User: The target is an HK97 gp10 family phage protein from Bacillota: MTDFEIDTRNLDVLKREIDDLQKLYPRQAKQMMARSGAKARTIVSRKARQLVKKKTGNYFKSIKRGKVWKDDDGVKVRVYSRAPHAHLLEYGHRIVDKAGNEHGFQEGFHVFDKASHEIESEWDDILEKEFERMLSKL

The starting antibody Fv is: VH: EVQLVESGAEVKKPGSSVKVSCKASGYNFKLHIMHWVRQAPGQGLEWMGGILPRIGLTYYAQKFQGRVTITADESTSTAYMELSSLRSEDTAVYYCARSGGFKRRYMDVWGQGTTVTVSS VL: QSALTQPASVSGSLGQSVTISCTGTSSDVRYLKYVSWYQQHPGKAPNLMIYETKRLSGVSNRFSGSKSGNTASLTISGLQAEDEADYYCSSAPSLTITVFGGGTKLTVL

Folding the sequences together gives this model.
Amino acid sequence: MTDFEIDTRNLDVLKREIDDLQKLYPRQAKQMMARSGAKARTIVSRKARQLVKKKTGNYFKSIKRGKVWKDDDGVKVRVYSRAPHAHLLEYGHRIVDKAGNEHGFQEGFHVFDKASHEIESEWDDILEKEFERMLSKL
Amino acid sequence: EVQLVESGAEVKKPGSSVKVSCKASGYNFKLHIMHWVRQAPGQGLEWMGGILPRIGLTYYAQKFQGRVTITADESTSTAYMELSSLRSEDTAVYYCARSGGFKRRYMDVWGQGTTVTVSS
Amino acid sequence: QSALTQPASVSGSLGQSVTISCTGTSSDVRYLKYVSWYQQHPGKAPNLMIYETKRLSGVSNRFSGSKSGNTASLTISGLQAEDEADYYCSSAPSLTITVFGGGTKLTVL
Repeated sequence: MTDFEIDTRNLDVLKREIDDLQKLYPRQAKQMMARSGAKARTIVSRKARQLVKKKTGNYFKSIKRGKVWKDDDGVKVRVYSRAPHAHLLEYGHRIVDKAGNEHGFQEGFHVFDKASHEIESEWDDILEKEFERMLSKL
Repeated sequence: EVQLVESGAEVKKPGSSVKVSCKASGYNFKLHIMHWVRQAPGQGLEWMGGILPRIGLTYYAQKFQGRVTITADESTSTAYMELSSLRSEDTAVYYCARSGGFKRRYMDVWGQGTTVTVSS
Repeated sequence: QSALTQPASVSGSLGQSVTISCTGTSSDVRYLKYVSWYQQHPGKAPNLMIYETKRLSGVSNRFSGSKSGNTASLTISGLQAEDEADYYCSSAPSLTITVFGGGTKLTVL
């Protein structure tokens, strides 16, 4: 499984607001995080289509947003793929013929690694937008 | 048109409290952070704190710890700042200022200011 | 204490340009994030001029903001008499902290 987690533990933006929102409006806080994770999933899907092209069957359809949960590190959401070959696409693999002979190495595409760096740079803005959206509905 | 109208000037004795009001109109009061900023005579701007009225979330500058209380009344679109245990150093003009939405990053509309004078 | 340093004063002649700097403390402090610039004429409330590098609607294109490293700058070109005022930068390095610079008095000669 190829994944990464997003959490609120060390946010400079909205940390106090999210903590208080969870106490006062726990369902709305969960929904806000779920929507933010869905935007993160969209970033991963865009990276996958840019880097991998359409050679890998159902890999693009396998990229999902996980459930929102909370632990002592904050509110979290995952973006992941459980496609059987996701690990090979991410980290690379040996090139082996039908007879079992190795003919080289195919470098990984690092979709999730590259997407996580973009998400880190945009995460504060994503959360601010979703927080504003949630406030307008209360 | 967005407007912030503050209460009138106050003269107070040391040790007392002052409560300044800021009535907002022309926008959705509960969705914008209302800030309080003061300016002593001849001095710069000093952020005191703010409130997001929709959920009652308040923030205070550390300098005013324990002395400032910021509240809001959605039904009248009015924010309040109460400063207790007044000292002569609290003589200043007190501004309310709205931020754009929840962003709190900039203050796009200001009240005209309330002069509070603390003297014995 | 202010985490933003501005020069106490700057001056320039009519028609010239001036730049007012706003510098945060370096590696271990809140960096310049979401910088805004305010103009204040004597006896009046401050007015927002620039947020980040964008002018507020209705602000003259003679005013421009920029940021490089740990310094934000307000540049006023084609100086006019009405530009004589105090100028403040602000930053919001976190949602629980908003700070103003000490202010800069601009004198137009």

Where do they meet?

Advisor: Every structure and outcome here is computed, not measured. Numbering is sequential along each chain; antibody residues carry VH or VL, and all others are the target's.

The site is largely helical. VH Leu31, Leu52, Arg54, Ile55 and Phe102 gather around the target's Leu135. VH Leu57, VH Tyr59 and VL Leu95 lie against Glu17, while VH Arg105 pairs with Glu128 and VL Lys33 with Asp124.

User: What happens with VH arginine 54 to glutamine and VH phenylalanine 102 to histidine?

Advisor: The mutant ranks about level with the start, which remains the running best. Originally, the arginine hydrogen-bonds to the Leu138 backbone and the phenylalanine rests on Phe131 and Leu135. The mutant cannot be placed reliably, so its contacts are unknown.

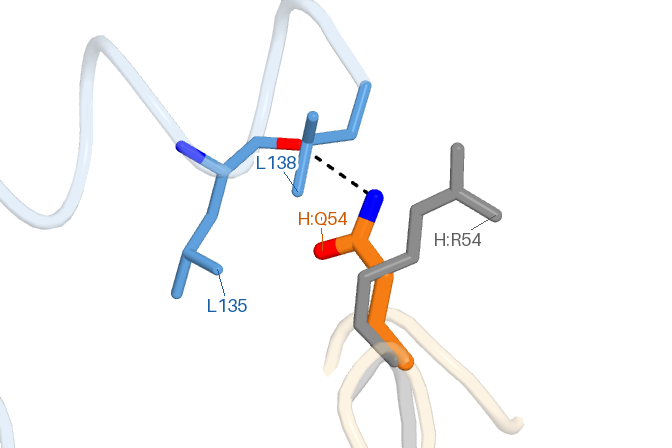
VH arginine 54 to glutamine, old side chain gray and new orange, with the target's Leu135 and Leu138 in blue. Each close-up shows one of several predicted models, with close polar atoms joined by dashes; only those that persist from model to model count as bonds in the text.

User: And VH leucine 57 to histidine with VL leucine 95 to histidine?

Advisor: Predicted affinity rises, making this the running best. VH His57 keeps the leucine's contacts, adds Arg16 and hydrogen-bonds to Asp20. VL His95 only grazes the target, where leucine lay against Leu14 and Glu17. The new bond may outweigh that loss, but neither mutation is tested alone.

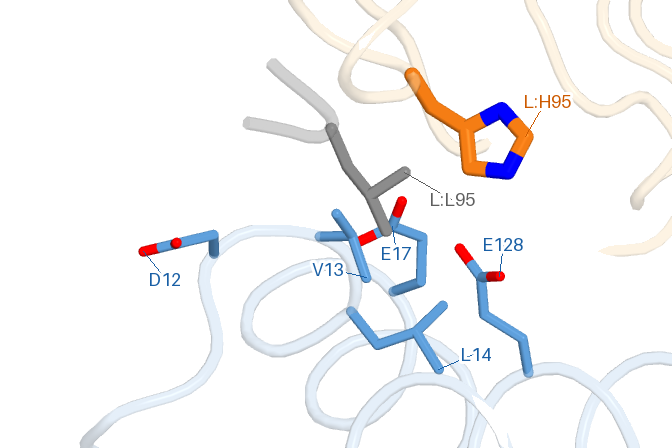
VL leucine 95 to histidine, with Val13, Leu14 and Glu17.

User: What about VH leucine 52 to isoleucine and VH histidine 57 to leucine?

Advisor: This ranks worse and is dropped. It removes the histidine that bonds to Asp20 and reshapes a side chain touching Phe131 and Leu135. Without a trustworthy pose, the cause stays open.

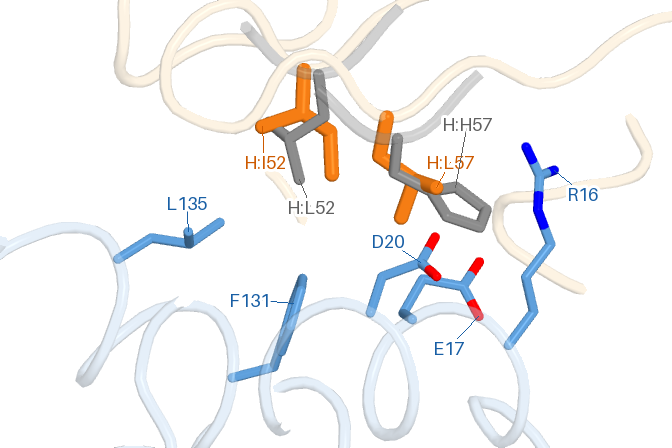
VH histidine 57 to leucine and VH leucine 52 to isoleucine, with Asp20, Phe131 and Leu135.

User: VH histidine 57 to leucine, VL proline 93 to leucine and VL histidine 95 to leucine?

Advisor: By the model, this is more likely to bind, and it becomes the running best. VL Leu95 replaces a glancing contact with packing against Leu14, Glu17 and Phe131, plus backbone hydrogen bonds. VH Leu57 meets Asp20 and Leu24, and VH Tyr59 takes over the bond to Asp20. Only VL Leu93 now differs from the start. It merely brushes Asp12 and Val13, so replacing the rigid proline may help by letting the loop settle differently.

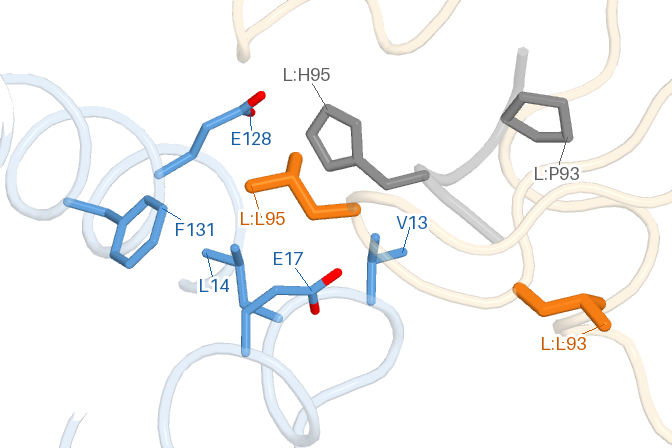
VL histidine 95 to leucine and VL proline 93 to leucine, with Val13, Leu14, Glu17 and Phe131.

User: How do VH arginine 104 to histidine and VL serine 94 to glycine fare?

Advisor: Predicted affinity falls, so the running best stands. The histidine loses the arginine's faint touch on Glu128. Glycine lacks the serine's hydrogen bond to Glu17, and VL Thr96 loses its own, perhaps costing more than a new salt bridge from VH Lys103 to Asp125 repays.

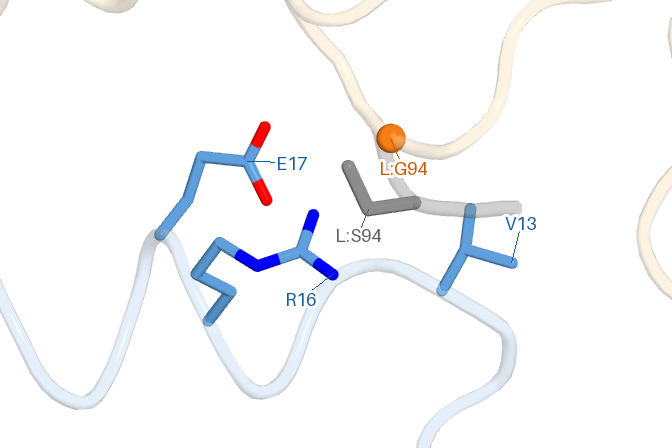
VL serine 94 to glycine, with Val13, Arg16 and Glu17.

User: VH leucine 52 to isoleucine, VH tyrosine 59 to glutamine and VL arginine 30 to methionine?

Advisor: The mutant ranks worse and is set aside. Isoleucine keeps Phe131 and Leu135, and methionine gains Asp12. Glutamine preserves the bond to Asp20 but loses the ring's packing along Arg16, Glu17 and Asp20, a plausible cost.

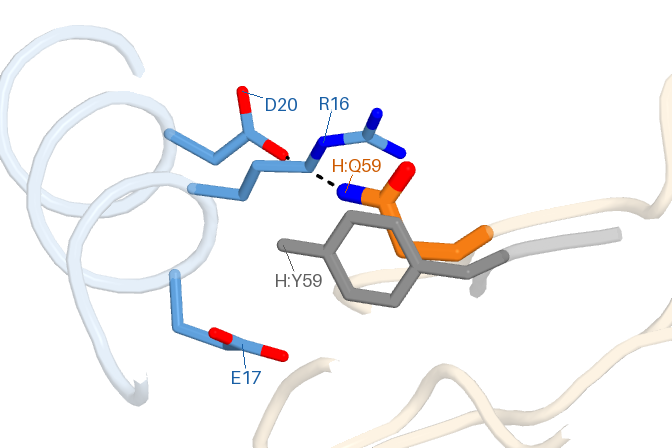
VH tyrosine 59 to glutamine, with Arg16, Glu17 and Asp20.

User: What of VH phenylalanine 102 to lysine with VL arginine 30 to tyrosine?

Advisor: Predicted affinity is about unchanged, and the running best stays. Lysine gives up the ring's contacts, including Phe131 and Leu135, though a new salt bridge from VH Arg104 to Glu132 may compensate. Neither residue at VL 30 holds a steady contact.

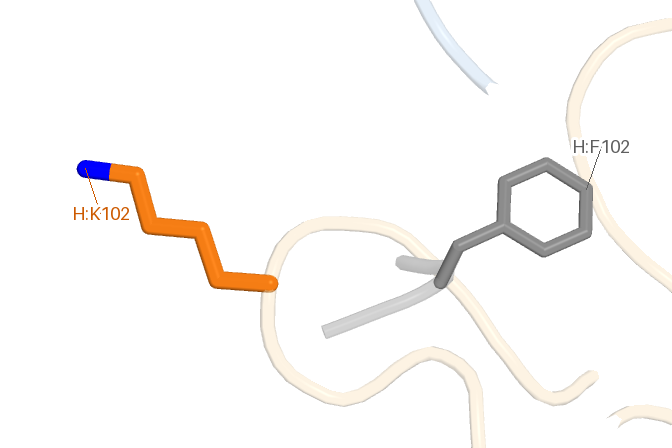
VH phenylalanine 102 to lysine, the old binder overlaid on the new pose, with no target residue near enough to draw.

User: VH arginine 54 to histidine, VL arginine 30 to glycine and VL tyrosine 31 to glycine?

Advisor: The model finds this less likely to bind, so it is not kept. Histidine still engages Leu135 and Leu138, and neither VL position has a stable contact before or after. However, VL Lys33 loses its salt bridge to Asp124, possibly because adjacent glycines loosen the loop.

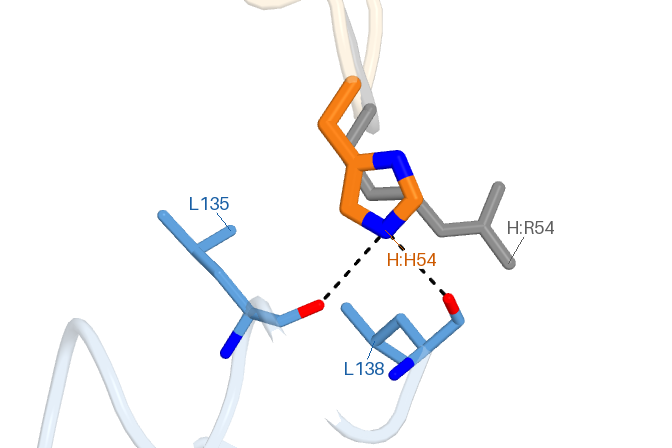
VH arginine 54 to histidine, with Leu135 and Leu138.

User: And VH leucine 52 to glycine with VH phenylalanine 102 to tyrosine?

Advisor: It ranks far worse and is discarded. Both original residues cover Phe131 and Leu135. Removing a side chain and adding a hydroxyl could spoil that nonpolar fit, but there is no reliable pose to confirm it.

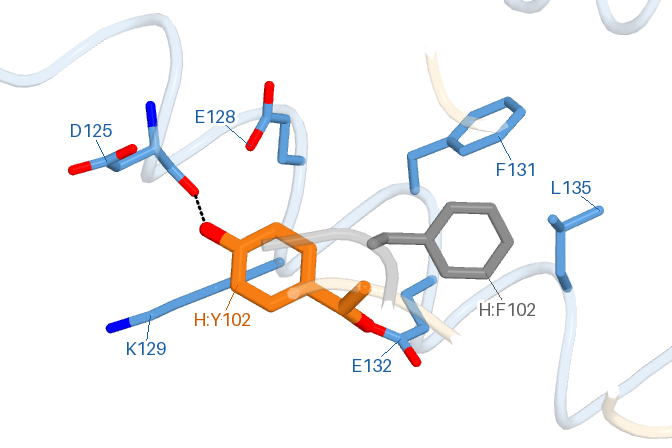
VH phenylalanine 102 to tyrosine, with Glu128, Phe131, Glu132 and Leu135.

User: VH leucine 31 to isoleucine, VH arginine 54 to alanine and VL arginine 30 to leucine?

Advisor: The ranking hardly moves, leaving the running best in place. Isoleucine trades Ser136 for Glu132, alanine loses Leu138, and both keep Leu135. VL 30 remains unengaged. The bond to Leu138 seems dispensable here.

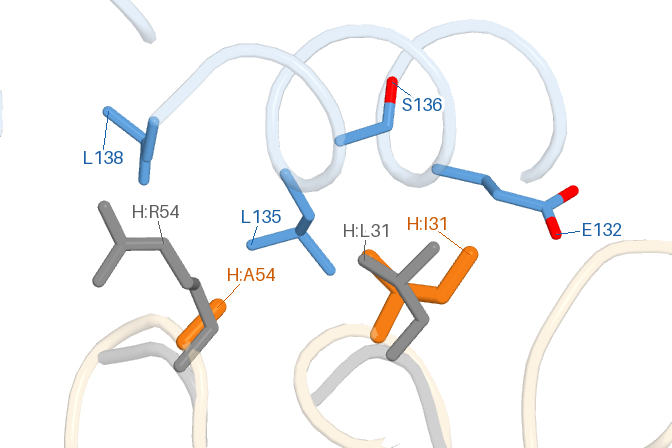
VH leucine 31 to isoleucine and VH arginine 54 to alanine, with Glu132, Leu135, Ser136 and Leu138.

User: In VL, what about lysine 33 to tyrosine, leucine 56 to tyrosine and leucine 93 to proline?

Advisor: Predicted affinity falls, and none is carried forward. VL Tyr33 touches Val13 but cannot replace the lysine's salt bridges to Asp12 and Asp124. VL 56 has no lasting contact either way. The proline only skims Val13 and undoes the earlier gain, so lost charge need not be the cause.

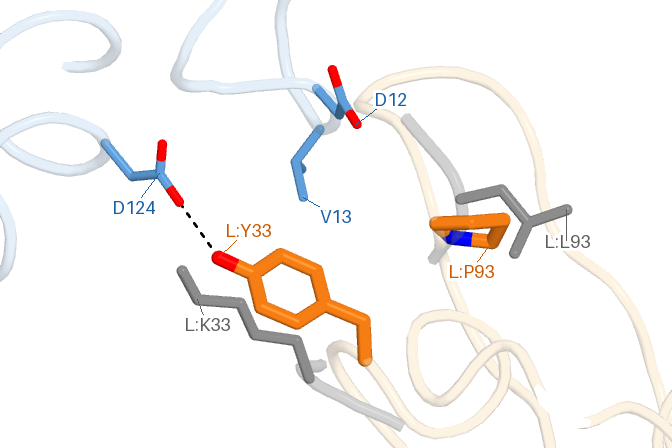
VL lysine 33 to tyrosine and VL leucine 93 to proline, with Asp12, Val13 and Asp124.

User: VH leucine 52 to isoleucine, VH arginine 104 to histidine and VL serine 94 to glycine?

Advisor: This ranks better and becomes the running best. The pose shifts: VH His104 hydrogen-bonds through side chain and backbone to Glu128, which arginine only grazed. The VH Gly101 backbone also bonds to Glu128, and VH Phe102 reaches Ile18, although VL Gly94 gives up the serine's bond to Glu17.

Without VH Ile52, the other two mutations rank worse, so it makes the difference here. Yet it touches Phe131 and Leu135 just as leucine does, and appears in poorer mutants too. Its benefit seems to depend on this combination.

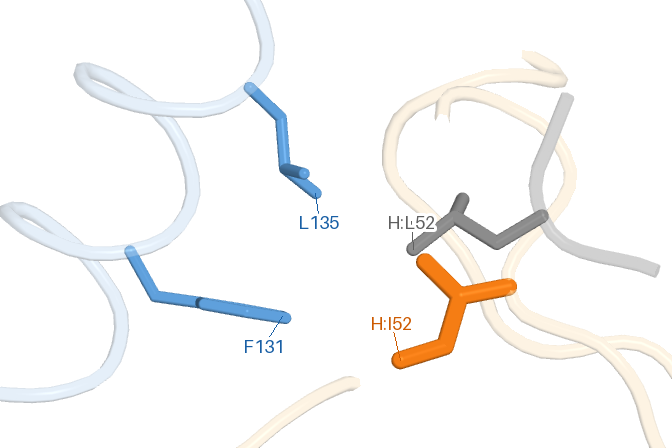
VH leucine 52 to isoleucine, with Phe131 and Leu135.

User: How about VL arginine 30 to glycine and VL tyrosine 31 to arginine?

Advisor: Binding is less likely, by the model, so both are dropped. In the running best's pose, VL Arg30 forms a salt bridge with Asp73, and VL Tyr31 lies along Thr8 to Leu11, bonding to the Arg9 backbone. The mutant shifts and exchanges these for a light touch on Asp12, which probably explains the decline.

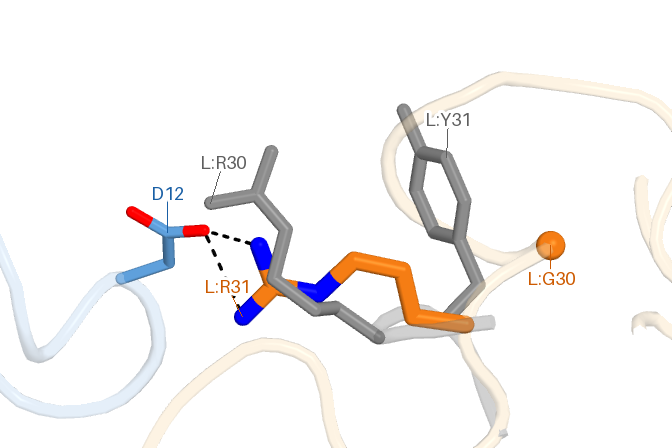
VL tyrosine 31 to arginine and VL arginine 30 to glycine, the old binder overlaid on the new pose, with Asp12.

User: VH leucine 31 to isoleucine, VL tyrosine 31 to arginine and VL isoleucine 97 to arginine?

Advisor: It ranks worse, and the running best holds. VH Ile31 keeps the leucine's contacts and adds Ser136, but the pose moves and neither arginine finds a steady partner. Losing the tyrosine's loop contacts and VL Ile97's packing against Ile6, Val13 and Glu17 is the likely cost.

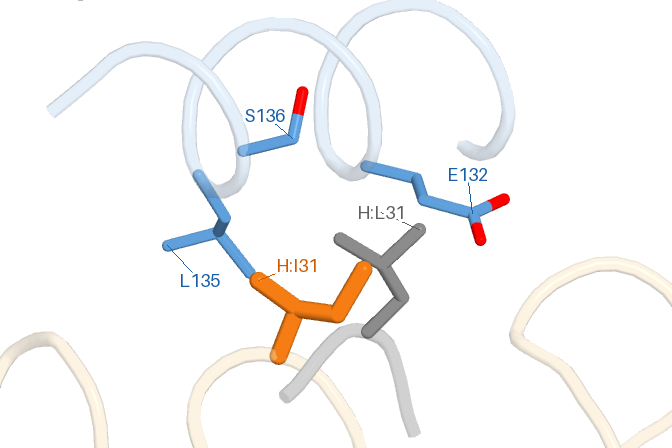
VH leucine 31 to isoleucine, with Glu132, Leu135 and Ser136.

User: VH leucine 31 to tryptophan, VH phenylalanine 102 to arginine and VL tyrosine 31 to tryptophan?

Advisor: Predicted affinity falls steeply, and the mutant is set aside. In an altered pose, VH Trp31 exchanges Glu132 and Leu135 for Ser136, and VL Trp31 loses the tyrosine's hold. Arginine abandons the phenylalanine's seat among Ile18, Leu127 and Phe131, a nonpolar patch that probably suits charge poorly. No single mutation can be blamed.

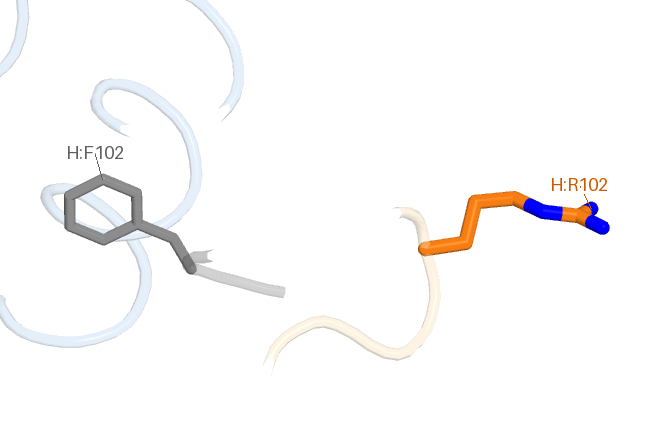
VH phenylalanine 102 to arginine, the old binder overlaid on the new pose, with no target residue near enough to draw.

User: And VL aspartate 28 to asparagine with VL leucine 95 to valine?

Advisor: This pair ranks worse and is not kept. Asparagine loses Leu11 and just brushes Asn10 and Asp12. The shorter valine retains the backbone bond to Glu17 but moves from Leu14 to Phe131 and Leu135. The pose shifts too, and lost VH contacts with those same residues may contribute.

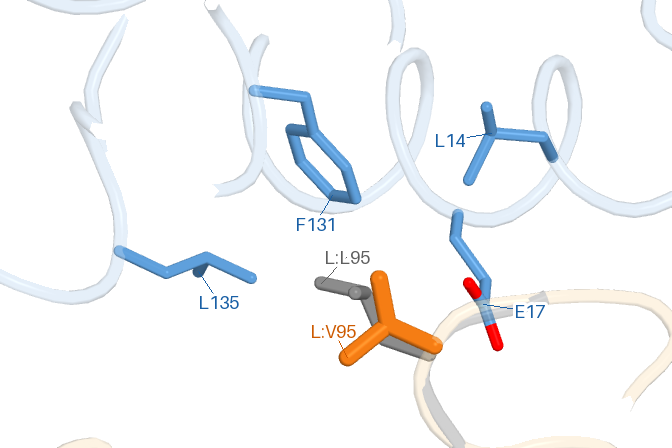
VL leucine 95 to valine, the old binder overlaid on the new pose, with Leu14, Glu17, Phe131 and Leu135.

User: Which design ranks highest overall?

Advisor: The one carrying VH Ile52, VH His104, VL Leu93 and VL Gly94. It ranks far better than the start, with a moderately confident predicted interface: VH: EVQLVESGAEVKKPGSSVKVSCKASGYNFKLHIMHWVRQAPGQGLEWMGGIIPRIGLTYYAQKFQGRVTITADESTSTAYMELSSLRSEDTAVYYCARSGGFKHRYMDVWGQGTTVTVSS VL: QSALTQPASVSGSLGQSVTISCTGTSSDVRYLKYVSWYQQHPGKAPNLMIYETKRLSGVSNRFSGSKSGNTASLTISGLQAEDEADYYCSSALGLTITVFGGGTKLTVL

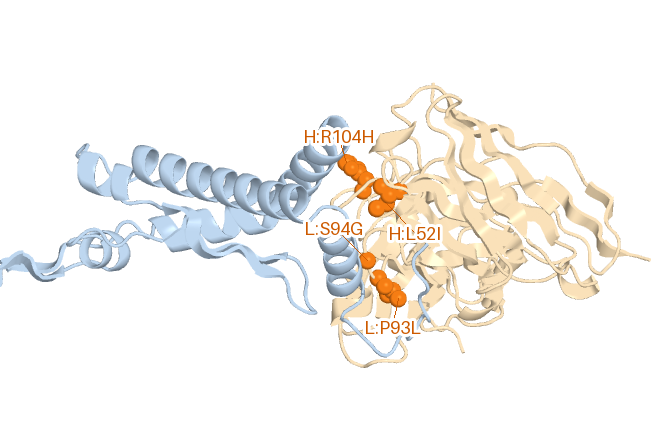
The final complex, target pale blue and binder pale orange, with side chains that differ from the start as orange spheres.

User: What does this target want from a binder?

Advisor: The predictions favor nonpolar side chains on its helices: VH Leu31 and VH Ile52 around Leu135, VH Phe102 against Ile18 and Phe131, VL Leu95 on Leu14 and VL Ile97 by Val13, with leucine rather than proline at VL 93.

They also favor polar partners for its acidic residues: VH His104 and nearby backbone for Glu128, VH Lys103 for Asp125, VH Tyr59 for Asp20, VL Arg30 for Asp73, and the backbone of VL 95 to 97 for Glu17. VL Tyr31 supplies a ring for the loop around Arg9.

VH 54 looks tolerant, at least in earlier poses. With the caution that these mutations come in groups, the predictions argue against glycine at VH 52, glutamine at VH 59, valine at VL 95, and arginine at VH 102, VL 31 or VL 97.